# Replacements in a nanobody against 60S ribosomal protein L30

The target was 60S ribosomal protein L30 from Cryptophyceae.

Target sequence: METKKTKHVLDSFKTRLNLVIKNGRFSIGYKTTIKLLKKGKCKLVIIANNCLSYRRLELEYYAMLNKCPVNHFFGDNIHLGNICGKPFGSCCFGILDSGNVDVSTFFE

Starting nanobody, numbered sequentially along the chain: QVQLVESGGGSVQAGGSLRLSCAASGQTSSIKIMGWFRQAPGKEREGVAALNSSGSSTYYADSVKGRFTVSLDNAKNTVYLQMNSLKPEDTALYYCAAVDLPYVIQVTPKYFDYWGQGTQVTVSA

Backbone model:
Amino acid sequence: METKKTKHVLDSFKTRLNLVIKNGRFSIGYKTTIKLLKKGKCKLVIIANNCLSYRRLELEYYAMLNKCPVNHFFGDNIHLGNICGKPFGSCCFGILDSGNVDVSTFFE
Amino acid sequence: QVQLVESGGGSVQAGGSLRLSCAASGQTSSIKIMGWFRQAPGKEREGVAALNSSGSSTYYADSVKGRFTVSLDNAKNTVYLQMNSLKPEDTALYYCAAVDLPYVIQVTPKYFDYWGQGTQVTVSA
Repeated sequence: METKKTKHVLDSFKTRLNLVIKNGRFSIGYKTTIKLLKKGKCKLVIIANNCLSYRRLELEYYAMLNKCPVNHFFGDNIHLGNICGKPFGSCCFGILDSGNVDVSTFFE
Repeated sequence: QVQLVESGGGSVQAGGSLRLSCAASGQTSSIKIMGWFRQAPGKEREGVAALNSSGSSTYYADSVKGRFTVSLDNAKNTVYLQMNSLKPEDTALYYCAAVDLPYVIQVTPKYFDYWGQGTQVTVSA
């Protein structure tokens, strides 16, 4: 079944992300995430594909200034909310402390 | 099972245009995302552009924004890449790719199941 390979990669990512939510520190939503990016606190930021252009550009700018990797998630804010285990959508998600998960596994 | 066949590659002078086509065949109704990747000699394969099956969401690498346009003809199961204002650094083997997931974490090779054989694009100065 063709979807099992990429589905497995997707499911593995979701599992690691859920461990960060349980054991690490994170932000969800534009206002919180942009504040933490400006302070240089984020180790990774994930931006949904339908994030408003102004917000996306600002998030990208501060991520660049603070050398924070950006994951350009190809899915909408509802999809991003779902992979974060939330019943609501969010245009972005920040990882501050990955806990027991190696943050490098999120951008390999 | 899905098969992808690219066409439209070739040689062009800098500033020129090319249009790549990717015809999909087989169980194409399951495909949710299609896209274009490229690989220059000695470099890793990178995402260039992608769109979902409805055409409502698109992705473009920063290096091609404003110059490349991805589009889809659902009636022909064909995705296109219109490449304008070509530069020598656009020289690469271009691949069509597809996946039957409604979203992917990134437009990177590991999230795509189906691949074409590639079509060469060469841009001379």

All structures and binding outcomes were computational predictions, not measurements.

## Y to R at position 103

In the starting binder, Y103 of CDR3 lay against target L10, F73, H79 and I83. The mutant carrying R was computed to bind far less favorably than the starting design. It could not be placed reliably on the target. A flexible, charged side chain was probably a poor substitute for a ring in this largely hydrophobic patch.

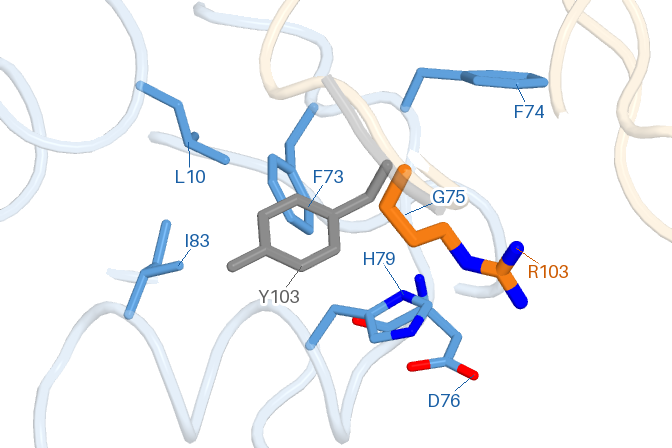
Y (gray) to R (orange) at position 103, overlaid on the earlier pose, with target residues including L10, F73, H79 and I83 in blue. Each close-up shows one of several predicted models, with close polar atoms joined by dashes; a bond that most other predictions lack is treated as absent in the text.

## L to I at position 51

Binder L51, in CDR2, only grazed target F74. With I in its place, the mutant was predicted to roughly match the starting design, which was retained. I51 was just as peripheral, suggesting that the shift in side-chain branching mattered little.

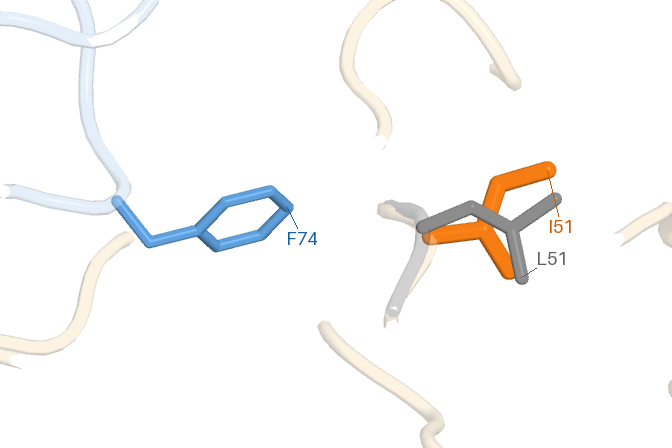
L to I at position 51, with target F74.

## I to L at position 33, L to M at 51, V to Q at 107 and F to L at 112

Binder I33 and V107 rested on target F74, while binder L51 and F112 had marginal contact with target F74 and T6, respectively. In simulations of the complex, the combined mutant was predicted to bind far less favorably than the starting design. Its position was uncertain. Packing around target F74 may have suffered, but no single replacement could be blamed.

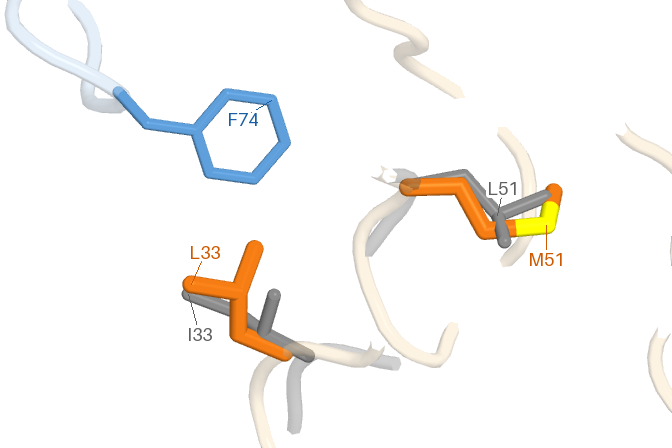
I to L at position 33 and L to M at 51, overlaid on the earlier pose beside target F74.

## I to Y at position 105

Binder I105, in CDR3, contacted target L10, F13 and F73. Engineered into the starting design, Y greatly loosened predicted binding. No dependable arrangement of the complex emerged. Burying a hydroxyl among these nonpolar side chains may have been costly.

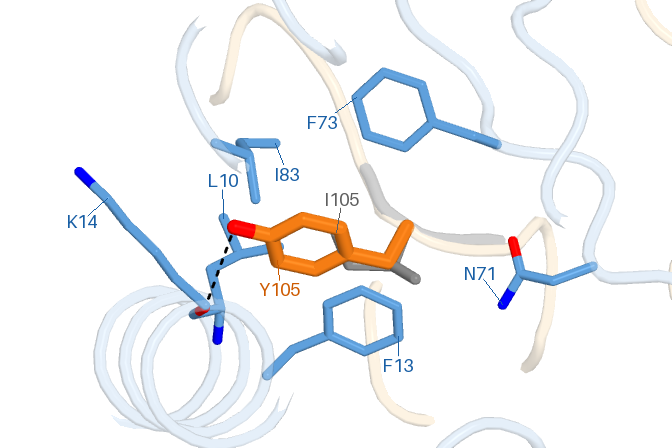
I to Y at position 105, with target L10, F13 and F73.

## V to M at position 104

Binder V104 packed against target F74, and their backbones shared a hydrogen bond. The M mutant's affinity was estimated to be far lower than that of the starting design. Both interactions survived, but binder V99, I105 and K110 lost their packing with target T6, F73 and V9, respectively. The longer side chain may have shifted the surrounding loop.

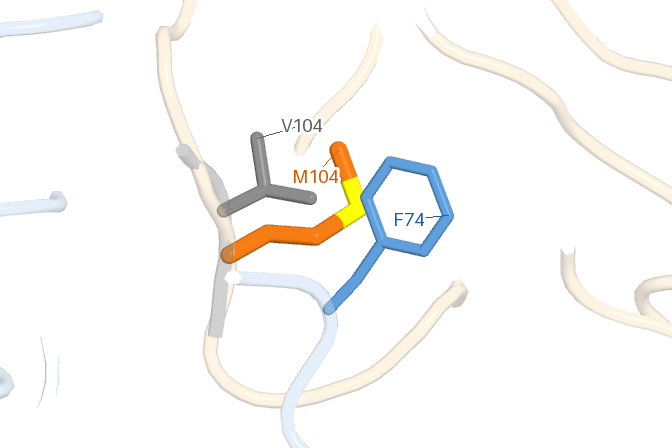
V to M at position 104, with target F74.

## Y to N at position 103

This replacement put a small amide where the binder's ring had met target L10, F73, H79 and I83. The mutant was computed to bind much less favorably than the starting design. Its contacts could not be assigned with confidence, but N was probably too short and polar for the patch.

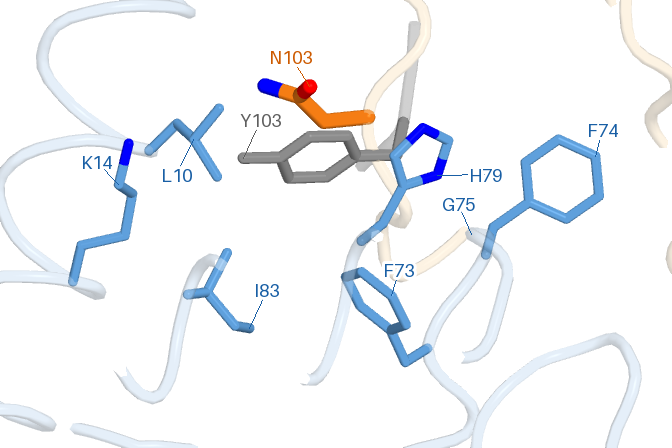
Y to N at position 103, overlaid on the earlier pose near target L10, F73, H79 and I83.

## Y to L at position 103

An aliphatic side chain replaced the binder's ring beside target L10, F73, H79 and I83. The starting design was predicted to remain the better binder by a wide margin. The mutant had no well-defined placement, suggesting that hydrophobicity alone was insufficient here.

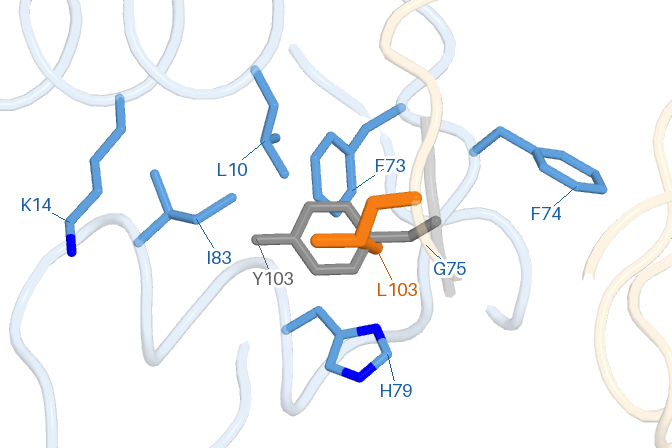
Y to L at position 103, with target L10, F73, H79 and I83.

## Y to S at position 103

S retained a hydroxyl but lacked the ring that touched target L10, F73, H79 and I83. Simulations predicted that this mutant would bind far less favorably than the starting design. The complex was again poorly defined, probably because so small a residue could not span the patch.

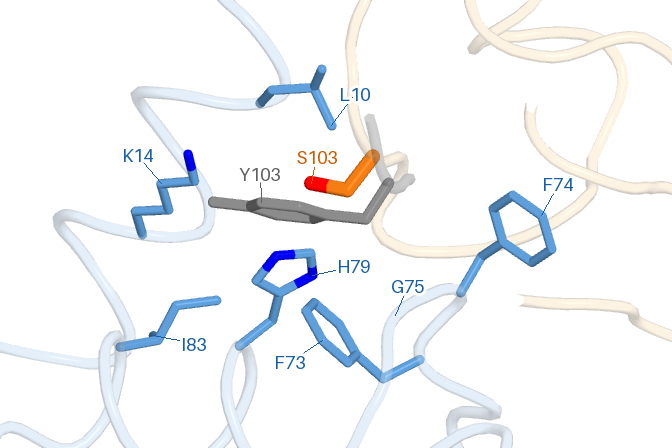
Y to S at position 103, with target L10, F73, H79 and I83.

## Q to R at position 106

Binder Q106, in CDR3, lay against target N71. Introduced into the starting design, R tightened predicted binding, and this mutant became the best design so far.

R106 kept that packing and added a hydrogen bond to target N71. It also rested on target F107 and hydrogen-bonded to the backbone of target F106, F107 and E108, while binder K110 gained packing with target E108. The length of arginine and its several hydrogen-bond donors likely suited the backbone oxygens at the target's C-terminus.

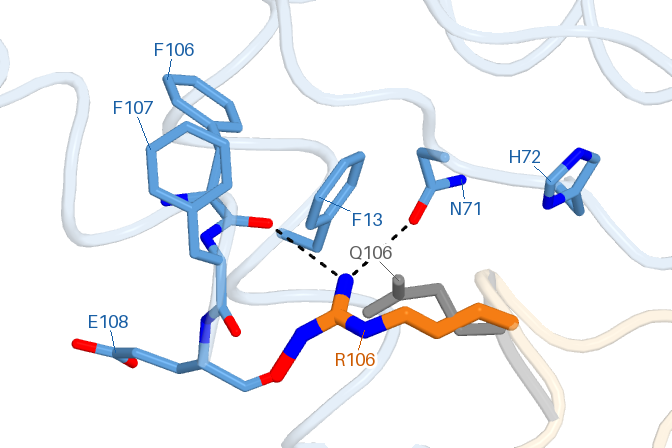
Q to R at position 106, with target N71, F106, F107 and E108.

## I to F at position 105

In the R106 design, binder I105 touched target L10, F13 and F73, and its backbone hydrogen-bonded to target N71. The F mutant's estimated affinity was far below that of the best design so far.

The ring additionally reached target K14 and I83, and binder Y111 met target L10. However, the backbone hydrogen bond disappeared, as did those from binder R106 to target N71, F106 and E108. In this setting, fitting the ring apparently disturbed its neighbor.

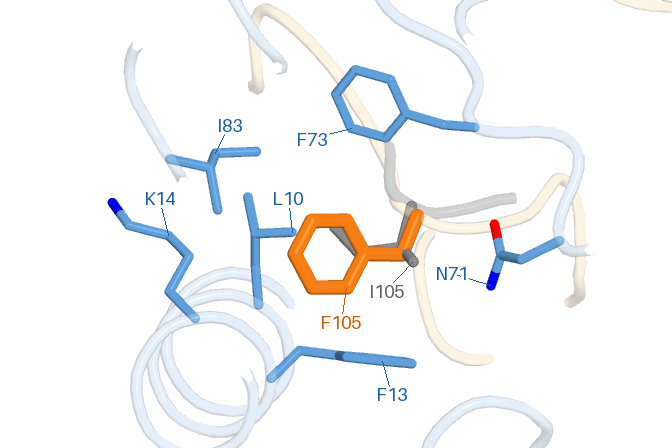
I to F at position 105, with target L10, F13, K14, F73 and I83.

## Y to N at position 114

Binder Y114, at the end of CDR3, only brushed target T3. The mutant carrying N was computed to bind comparably to the best design so far, and it was not carried forward. N114 made no persistent contact. Binder Y111 gained packing with target L10, while binder I105 and R106 lost their hydrogen bonds to target N71. The ring at 114 appeared dispensable.

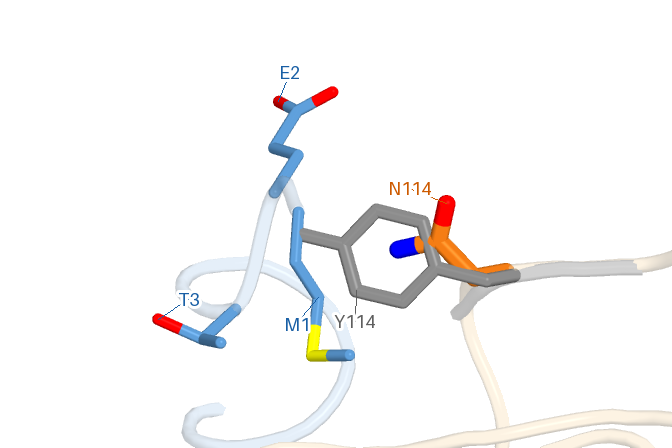
Y to N at position 114, with target M1, E2 and T3.

## V to W at position 104

A bulky indole replaced binder V104, which held target F74 through packing and a backbone hydrogen bond. The best design so far was predicted to remain much the stronger binder. The mutant could not be positioned reliably. As with M, the result suggested that compact, β-branched V better supported the loop's shape.

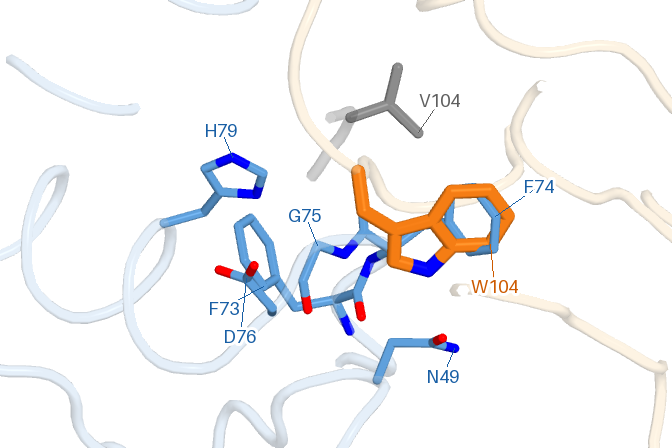
V to W at position 104, overlaid on the earlier pose near target F73, F74 and G75.

## Y to L at position 103, with R106 present

Binder Y103 still contacted target L10, F73, H79 and I83 when L was tried again. In simulations, the mutant was predicted to bind far less favorably than the best design so far. Its placement remained uncertain, so binder R106 apparently could not compensate for the missing ring.

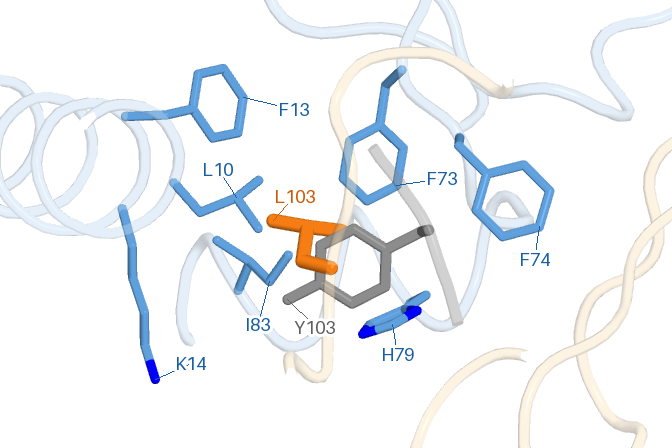
Y to L at position 103, with target L10, F73, H79 and I83.

## I to Y at position 105, with R106 present

Y again replaced binder I105, next to target L10, F13, N71 and F73. Built into the best design so far, it sharply weakened predicted binding. No trustworthy complex resulted, consistent with a hydroxyl being hard to accommodate here.

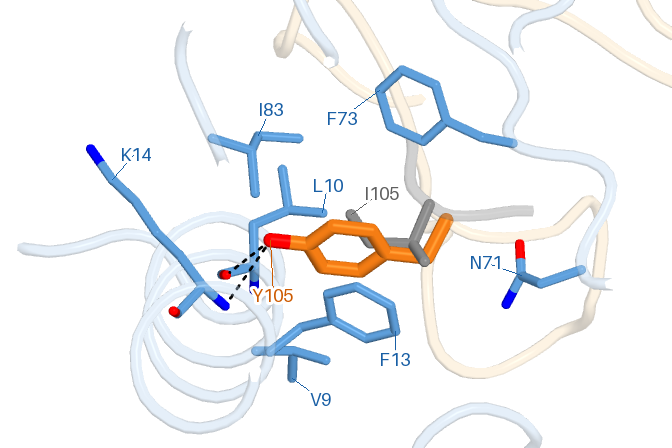
I to Y at position 105, with target L10, F13, N71 and F73.

## S to M at position 57

Binder S57, in CDR2, hydrogen-bonded to target N49 and touched target F74. The M mutant's affinity was estimated to be higher than that of the best design so far, and M57 was carried forward with R106.

M57 lay across target N49, F74 and G75, and binder A50 and Y111 gained packing with target F74 and L10, respectively. The broader nonpolar coverage probably outweighed the loss of the serine's hydrogen bond and of those from binder I105 and R106 to target N71.

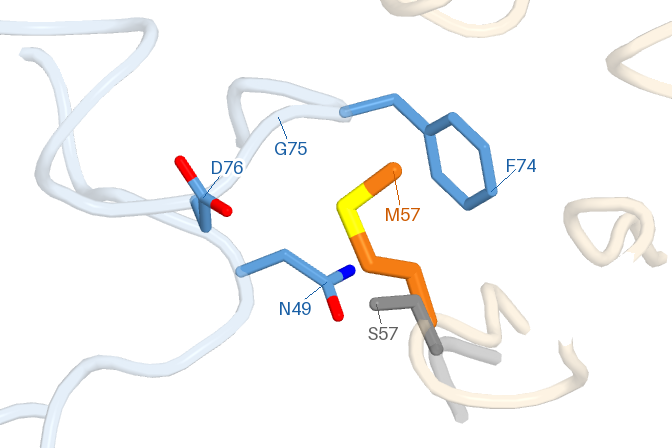
S to M at position 57, with target N49, F74 and G75.

## Y to F at position 103

This replacement removed only the hydroxyl from the binder's ring facing target L10, F73, H79 and I83. The mutant was computed to bind about as well as the best design so far and was not kept. F103 retained the same partners. Set beside R, N, L and S, it indicated that the aromatic ring was the important feature.

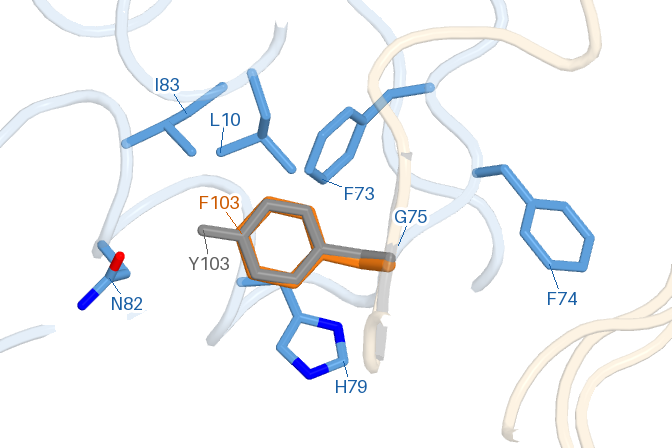
Y to F at position 103, with target L10, F73, H79 and I83.

## I to F at position 105, with M57 and R106 present

Binder I105 sat against target L10, F13 and F73 before F was retried. The best design so far was predicted to remain the better binder, although the gap was less severe than in the earlier test of F.

F105 kept target F13 but exchanged target L10 and F73 for N71 and F106. Binder Y103 gained packing and a hydrogen bond with target K14. The new ring seemed to sit differently, at the expense of useful hydrophobic contacts.

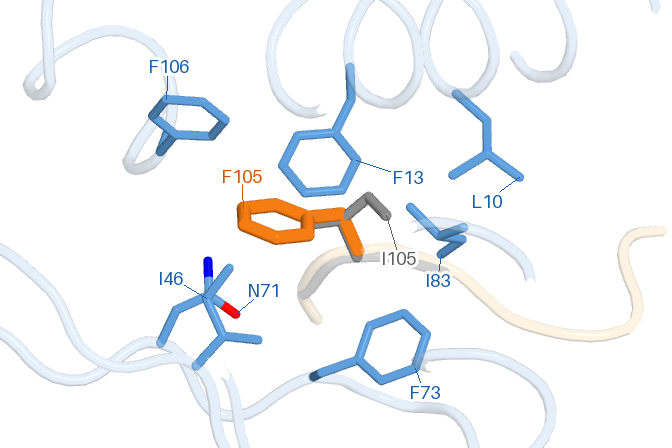
I to F at position 105, with target L10, F13, N71, F73 and F106.

## Y to F at position 103, I to F at 105, T to S at 108 and Y to S at 111

All four replacements fell in CDR3. Binder Y103 contacted target L10, F73, H79 and I83, and binder I105 contacted target L10, F13 and F73. Binder T108 skimmed target E108, while binder Y111 rested on target V9 and L10. In simulations, the mutant was predicted to bind more favorably than the best design so far and took its place.

F103 preserved the contacts of Y103. F105 now packed among target F13, I46, N71, F73, I83 and F106, and both its backbone and binder R106 regained hydrogen bonds to target N71. S108 had no lasting contact, S111 only grazed target T6, and binder K110 lost its packing with target V9.

Alone, F103 had been neutral and F105 unfavorable, so the predicted gain belonged to the combination. Smaller neighbors may have let the loop seat F105 more fully, but neither serine was tested separately.

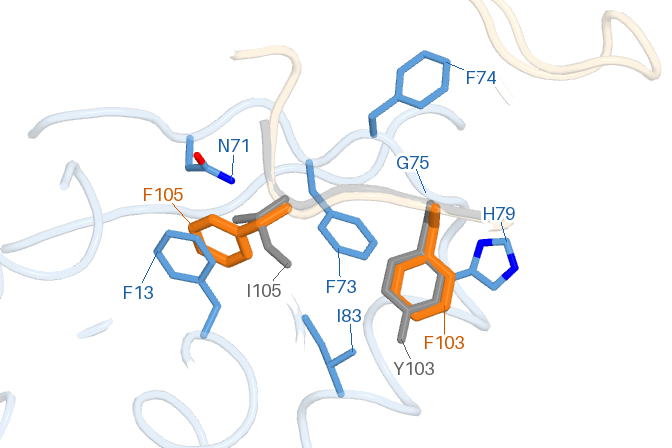
I to F at position 105 and Y to F at 103, with target F13, N71, F73, H79 and I83.

## F to T at position 112

Binder F112, in CDR3, made only glancing contact with target T6. Engineered into the best design so far, T greatly loosened predicted binding and was not retained. The mutant had no reliable placement, and target contacts did not explain the loss. F112 may instead have braced CDR3 against the body of the nanobody.

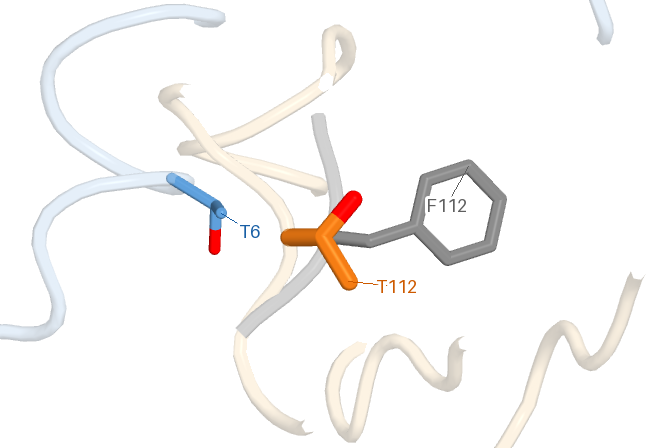
F to T at position 112, overlaid on the earlier pose beside target T6.

## The final design and the target's preferences

The best design overall carried S to M at position 57, Y to F at 103, I to F at 105, Q to R at 106, T to S at 108 and Y to S at 111. It was predicted to bind far better than the starting design, with a confidently modelled interface.

Final sequence: QVQLVESGGGSVQAGGSLRLSCAASGQTSSIKIMGWFRQAPGKEREGVAALNSSGSMTYYADSVKGRFTVSLDNAKNTVYLQMNSLKPEDTALYYCAAVDLPFVFRVSPKSFDYWGQGTQVTVSA

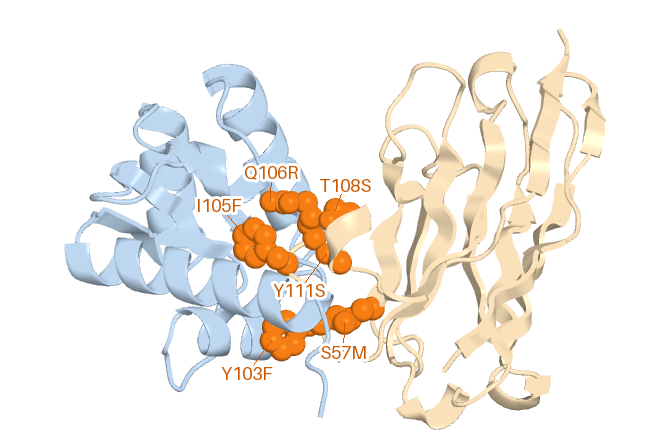
The final complex, with the target in pale blue, the binder in pale orange and the replaced side chains as orange spheres.

The predictions favored a binder whose CDR3 covered the hydrophobic surface around target L10, F13, F73 and I83. That meant an aromatic ring, Y or F, at binder position 103, and compact V at 104, paired with the backbone of target F74. Position 105 favored a nonpolar residue matched to its neighbors: I in the original loop, and F only alongside the other CDR3 replacements. R at 106 added hydrogen bonding to the target's C-terminal backbone, while M at 57 joined binder I33, A50, Y59 and V107 around target F74.

Binder positions 51 and 114 tolerated the single replacements tried. The predictions argued against nonaromatic residues at 103, larger residues at 104, Y or an unaccompanied F at 105, and a small polar residue in place of F112, however little that ring touched the target.